# A helical minibinder against a DUF2845 protein

The starting design is an 85-residue minibinder with three helices. Its first two helices lie against the strands and neighbouring loops of the target, a DUF2845 domain-containing protein from Xanthomonadales. All structures and outcomes here come from computation rather than measurement, and experiments might show different effects on binding.

Target sequence: MWILLLAAGSVQAQSALVGKKLISRGDSIERVREAGGKPDRLDRIEGDAGSPPMEIWTYQGKERTTTLWVINDRVVQVKDQASGKP

Starting design: DIDIVDLTIELVKSIKKFFKKEVKKRGLDNYNDPRIQKVKSEIMSLVFLALAEMAQGPISKKKFKKMKKELENEVDRKLDELEKQ

A model of the two together, with the target as the first chain:
């Protein structure tokens, strides 16, 4: 229980833009699709008996890239970063 | 610059592989034992916390390697404790 609170304490960057909407931890993938449609990249890490599967959704904008980590059809982490550009 | 998606995949796969290797190395006969699976679940929760840390700040190969080593040490510690029971 307290470990989850430590993760919550590290939630200062808890939203990222998808399309023109902010997506936050806890949002459903349905809301994500409504905001930005099909992700530019989707990667899946298969689950097993001790680990649920994880998906990683990437929305690549011209200036910003949003990465969403998804477990059980919910966003569990977000990252917003500048797009790599020469 | 460092691809966070590739690092995520590498961390999860590497720690799962390391855990299976350590379980086998220690002669733990039944991988499906609920106590072994509970340790695995605890380790994967720590992997998630490490991923959350990587998402919140600048990402470096040095920090990634340190987190990976710390997770490997935690696997060993928890399996050592399991073996004492």

Helix 1 of the binder rests on the target's I45, I56 and W69, while the binder's D3 and D6 form salt bridges with target R41. Helix 2 reaches the target's M54, I71 and Q77, and hydrogen bonds through the backbone to target K79. Each variant is made from the best design so far and compared with it. All substitutions are in the binder.

## The helices facing the target's strands

What happens when T8→I, S41→Q, L49→V and M54→W are made together?

This variant is predicted to bind far worse and is set aside. In helix 1, I8 packs against target I56 and W69 but has no hydroxyl to keep threonine's hydrogen bond to W69. In helix 2, V49 loses touch with target A7, W54 finds no steady partner, and Q41 only grazes target G50, as serine does. The lost hydrogen bond may matter, but no substitution can be singled out.

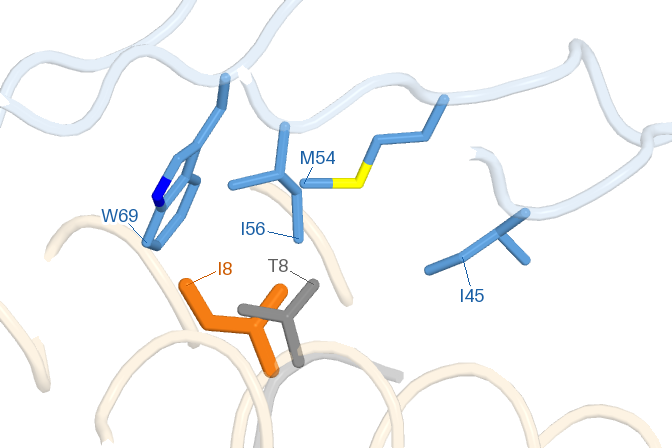
T8→I beside target I56 and W69, with the old side chain in gray, the new one in orange and target residues in blue. Dashes in these pictures mark polar contacts in a single prediction; the text follows the consensus of the predictions, so the two can differ.

How does T8→D fare by itself?

The modelled interaction gets weaker, so T8 stays. D8 packs on target W69 and forms a salt bridge with K79, but gives up the hydrogen bond to W69 and the contact with I56. The binder also shifts, and its D3 parts from target R41. A charged group probably sits poorly among these largely nonpolar neighbours, even with a lysine in reach.

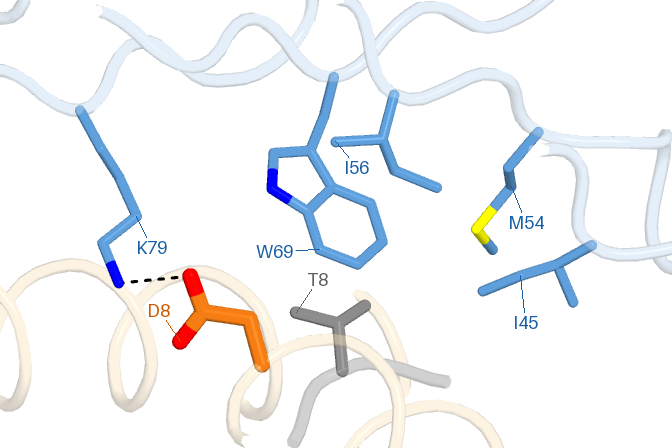
T8→D with target I56, W69 and K79.

What does A55→V do in helix 2?

It is predicted to improve binding and is carried forward. V55 keeps alanine's packing on target W69 and Q77 and its backbone hydrogen bond to K79, and now packs against K79 too. Binder L51 trades target M54 for W69. Valine's extra methyl groups plausibly fill space beside the lysine's hydrocarbon stem, outweighing losses such as the salt bridge from binder K16 to target D48.

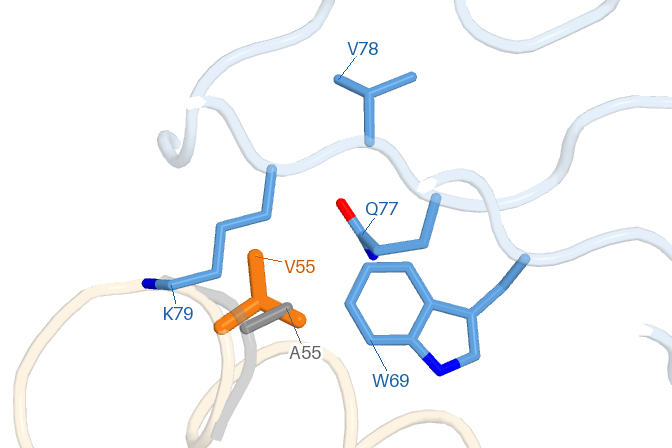
A55→V with target W69, Q77 and K79.

What about I4→V, at the start of helix 1?

The variant is predicted to bind worse, and isoleucine is retained. I4 spans target W69 and K79, whereas valine, one carbon shorter, reaches only W69. Binder V55 also loses its packing on K79, which suggests that the longer side chain helps hold this cluster together.

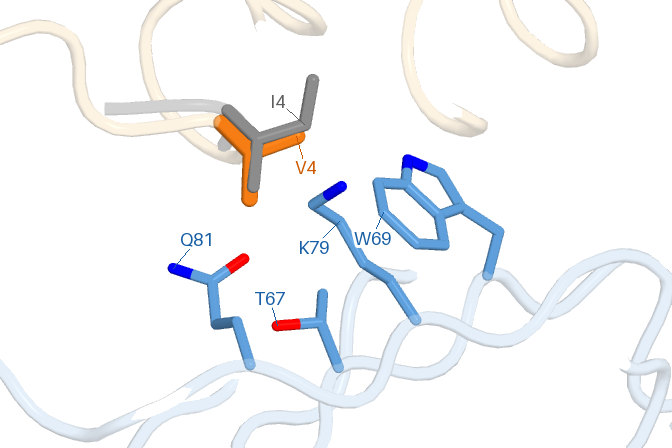
I4→V with target W69 and K79.

And F48→Y, in helix 2?

The modelled interaction gets stronger, making this the best design so far. At this stage F48 lies against target V76, while Y48 packs on target M54 and I71. These nonpolar side chains suit an aromatic ring, and the new placement may account for the gain. No hydrogen bond appears for the added hydroxyl.

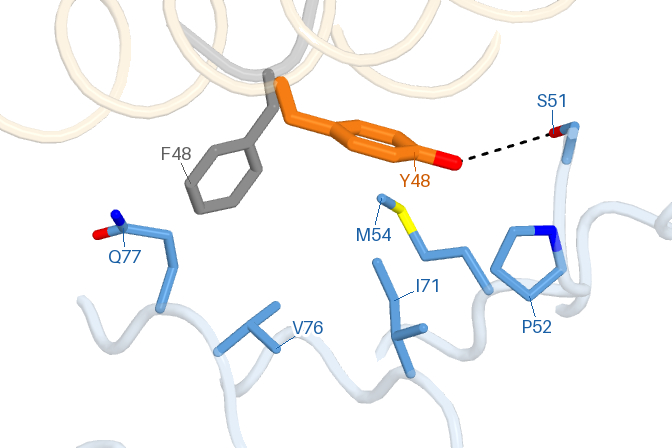
F48→Y with target M54, I71 and V76.

## Helix 2's flank and helix 3

What comes of combining D1→S, Y48→F, L49→E and E70→D?

The combination is predicted to impair binding and is not kept. Positions 1 and 49 have no steady target contact before or after, and D70 in helix 3 loses only a faint touch on target W2 and I3. Here F48 packs on target M54 and I71 just as tyrosine does. The result fits a preference for tyrosine without isolating it, and the contacts do not explain the decline.

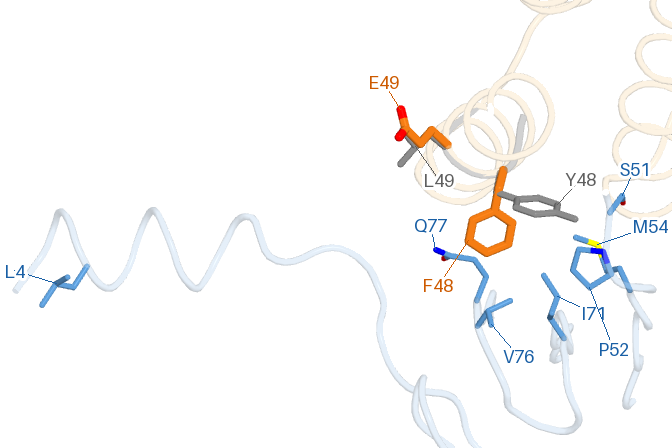
Y48→F and L49→E with target L4, M54 and I71.

How does the design respond to E53→K?

It is predicted to bind worse, so glutamate remains. E53, in helix 2, packs on target A7, whereas K53 has no steady partner. Either the lost contact or the reversed charge could be responsible, although no salt bridge to the target is involved.

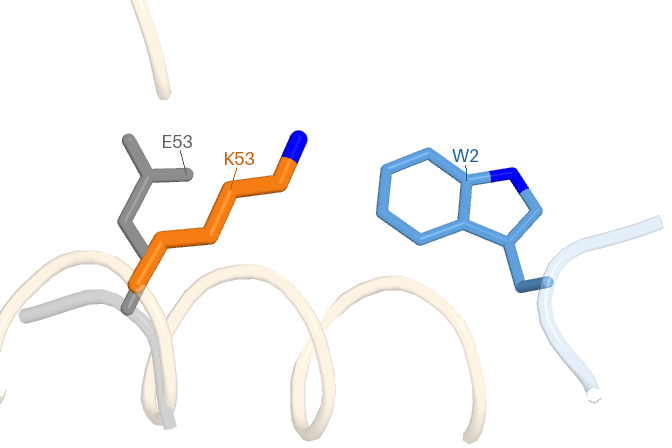
E53→K near target W2, with the old binder laid onto the new pose.

What is the effect of K66→L in helix 3?

Predicted binding is about the same, and K66 stays. Neither side chain touches the target steadily, so leucine's nonpolar surface seems to have nothing to bury itself against.

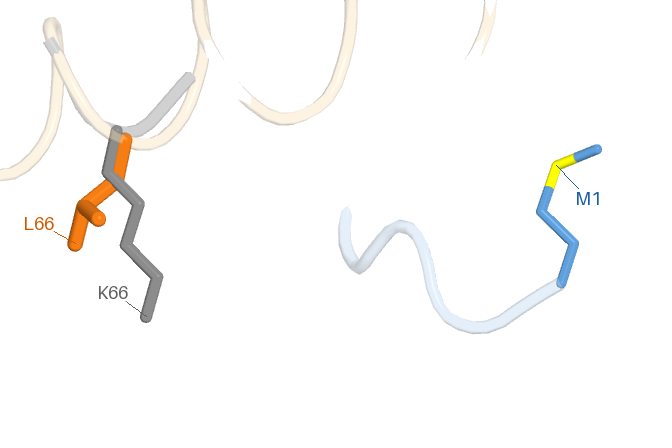
K66→L near target M1.

## Helix 1 and the rim of the site

What does T8→H bring?

The modelled interaction gets much weaker, and the variant is dropped. H8 still hydrogen bonds to target W69, but packs on M54 instead of I56, and binder K16 loses its hydrogen bond to target S51. Bonding to W69 is thus not enough. The ring is probably too bulky for the space that threonine occupies.

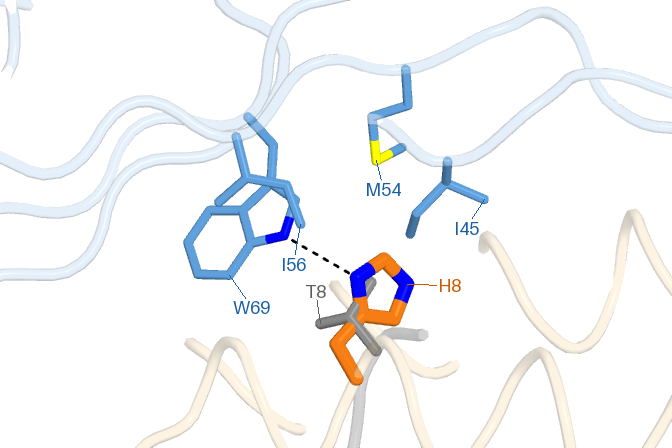
T8→H with target M54, I56 and W69.

Where do D1→S, T8→S, K40→A and L46→E lead as a group?

This variant is predicted to bind better, and all four substitutions are carried forward. S8 keeps the hydrogen bond to target W69 and packs on it rather than on I56. In helix 2, A40 gives up lysine's salt bridge with target D48, and position 46 remains without a steady partner. S1 only brushes target P86. Elsewhere, binder K13 gains contact with target I45, and binder L51 with target M54. A small hydroxyl side chain may let helix 1 settle closely, but the credit belongs to the group.

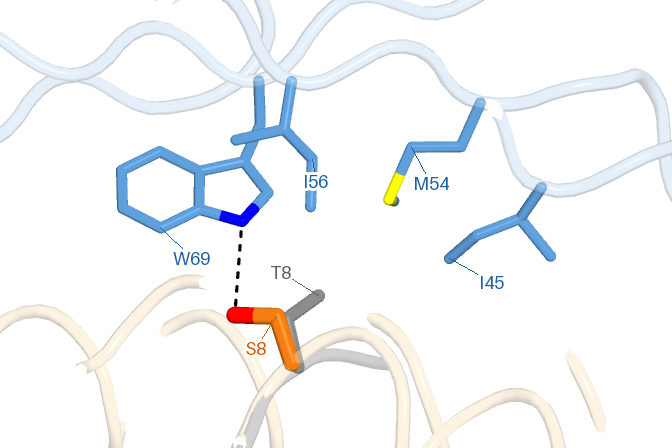
T8→S with target I56 and W69.

How about K21→E, further along helix 1?

The modelled interaction is essentially unchanged, so K21 is retained. Neither residue has a steady target contact, which probably explains why reversing the charge matters so little.

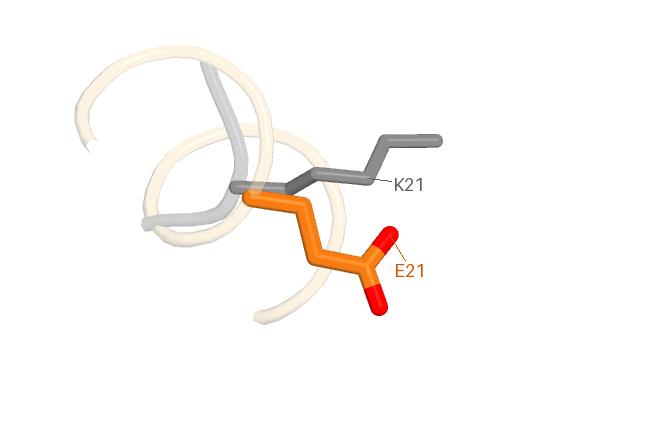
K21→E, with no target residue close enough to be drawn.

What follows from Q56→N at the end of helix 2?

The variant is predicted to bind about as well and is not adopted. Q56 packs on target V11, while the shorter asparagine hydrogen bonds to target Q77 instead. The exchange appears to be roughly even.

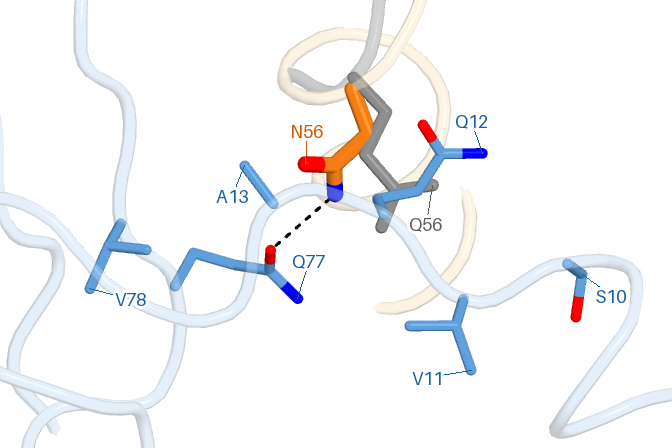
Q56→N with target V11 and Q77.

And K13→L in helix 1?

Predicted binding hardly moves, and lysine stays. K13 packs on target I45, presumably through its long hydrocarbon stem, while leucine only skims it. This contact seems to contribute little.

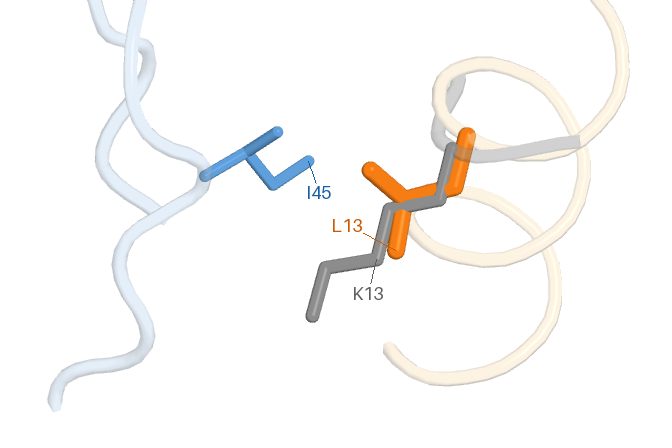
K13→L with target I45.

What happens with I4→P?

It is predicted to impair binding severely, so I4 remains. Proline still packs on target W69 and K79, but binder S8 and L51 lose their packing on W69, and binder K13 leaves target I45. Proline's compact ring and constrained backbone may alter how helix 1 sits, loosening the surrounding contacts.

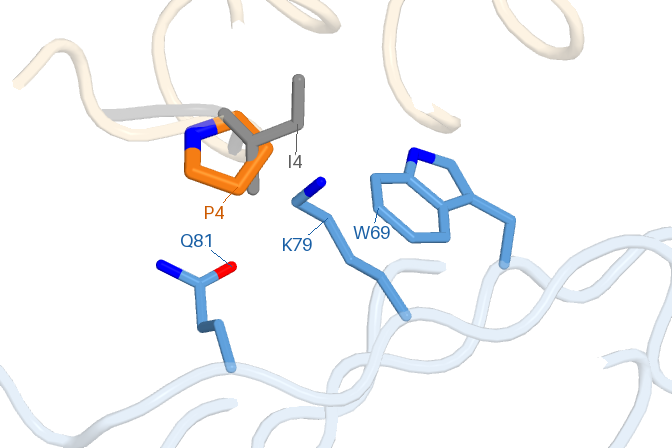
I4→P with target W69 and K79.

How does V23→A fare in helix 1?

The modelled interaction holds about level, and valine is kept. Position 23 has no steady target contact with either residue, so trimming it takes nothing directly from the interface.

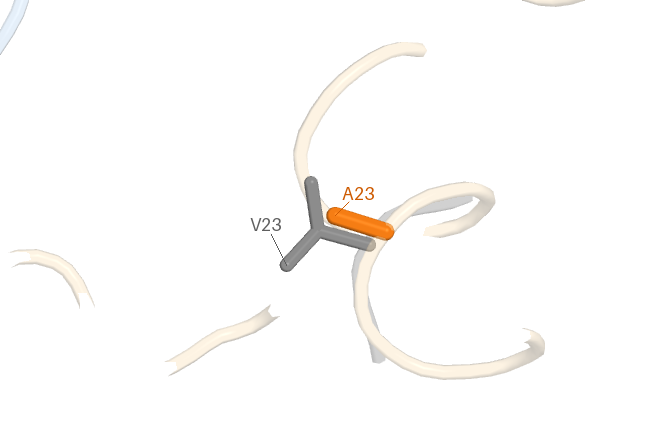
V23→A, with no target residue near enough to be drawn.

What does E72→K do in helix 3?

It makes no real difference to predicted binding and is not carried forward. Neither charge finds a steady partner on the target. Binder K13 slips off target I45, again suggesting that this contact is dispensable.

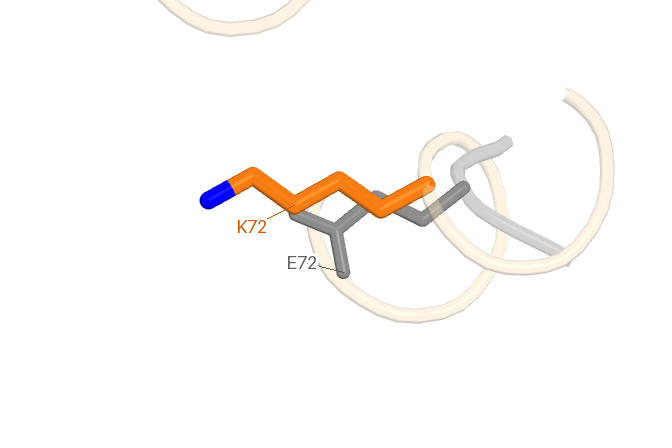
E72→K, with no target residue within drawing range.

## The binder's N-terminal end and its neighbours

What is the result of I2→E, D3→L, V12→M and A40→S together?

The variant is predicted to bind worse and is set aside. In the opening loop, L3 cannot make aspartate's salt bridge with target R41, and E2 barely reaches that arginine. M12 packs on target I45 as valine does, and S40, like alanine, only grazes G50. The missing salt bridge is a plausible cause, though it is not tested alone.

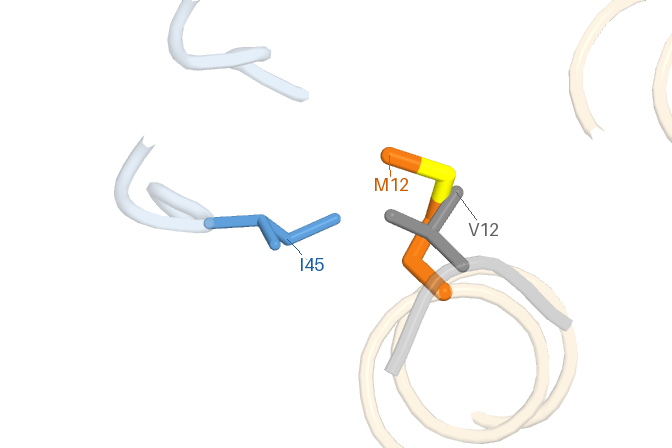
V12→M with target I45.

What about I2→Y, I4→G, D6→N and I9→M?

The modelled interaction gets far weaker, and none of them is kept. Without a side chain, G4 loses target K79 and scarcely meets W69. Neutral N6 gives up the salt bridge with target R41, and Y2 has no steady partner. M9 keeps target D43 and I45 and adds I56. The losses at positions 4 and 6 are likely contributors, but their shares cannot be separated.

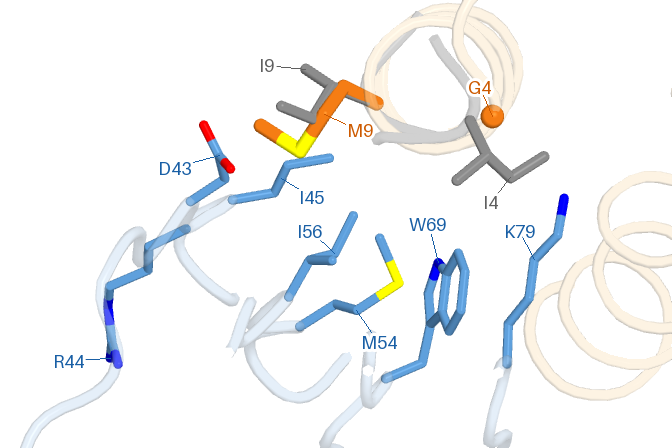
I9→M and I4→G with target D43, I45, I56, W69 and K79.

How do I4→D, I9→Y, M44→S and V55→Q work together?

This variant is predicted to bind far worse and is dropped. Its placement on the target is too uncertain for new contacts to be described. Beforehand, binder I4 and V55 pack on target W69 and K79, binder I9 on target D43 and I45, and binder M44 on target S51. Putting charged, polar or bulkier residues at all these sites probably disrupts the nonpolar fit.

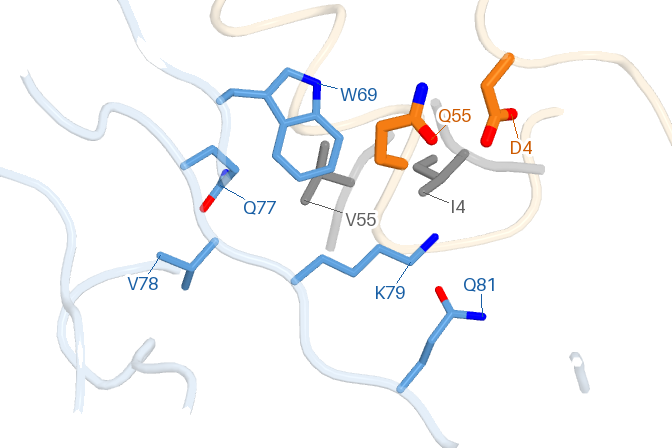
V55→Q and I4→D with target W69, Q77 and K79.

## The whole interface

The best design overall carries D1→S, T8→S, K40→A, L46→E, F48→Y and A55→V. It is predicted to bind far better than the starting design, and its interface is modelled with confidence.

Final design: SIDIVDLSIELVKSIKKFFKKEVKKRGLDNYNDPRIQKVASEIMSEVYLALAEMVQGPISKKKFKKMKKELENEVDRKLDELEKQ

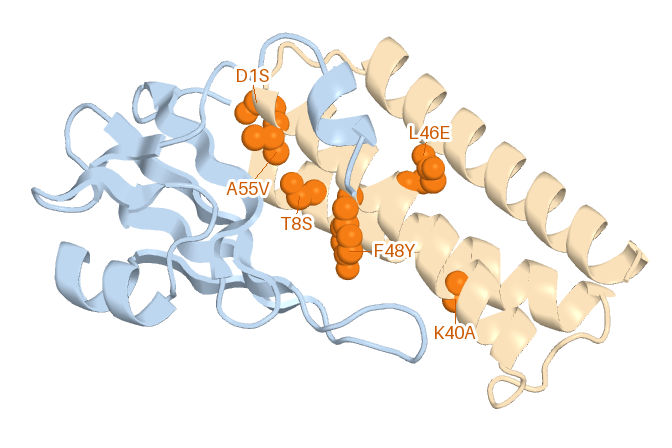
The final complex, with the target in pale blue, the binder in pale orange and side chains that differ from the start as orange spheres.

The predictions favor close nonpolar packing around target W69 and K79. Binder position 4 does best with isoleucine, and position 55 with valine rather than alanine, keeping its backbone hydrogen bond to K79. Binder L51 completes this cluster. Position 8 appears to need a small, uncharged hydroxyl side chain, serine or threonine, that hydrogen bonds to W69. At position 48, tyrosine is favored, lying against target M54 and I71.

Around this core, binder V5, I9 and V12 cover the patch formed by target D43, I45 and I56. Binder D3 and D6 pair with target R41, and binder K16 with target D48. Keeping those aspartates looks prudent, though they are changed only in combinations.

The predictions argue against valine or proline at position 4, aspartate or histidine at position 8, and lysine in place of E53. The substitutions tried at binder positions 13, 21, 23, 56, 66 and 72 leave predicted binding about the same, so the fit around target W69 deserves attention first.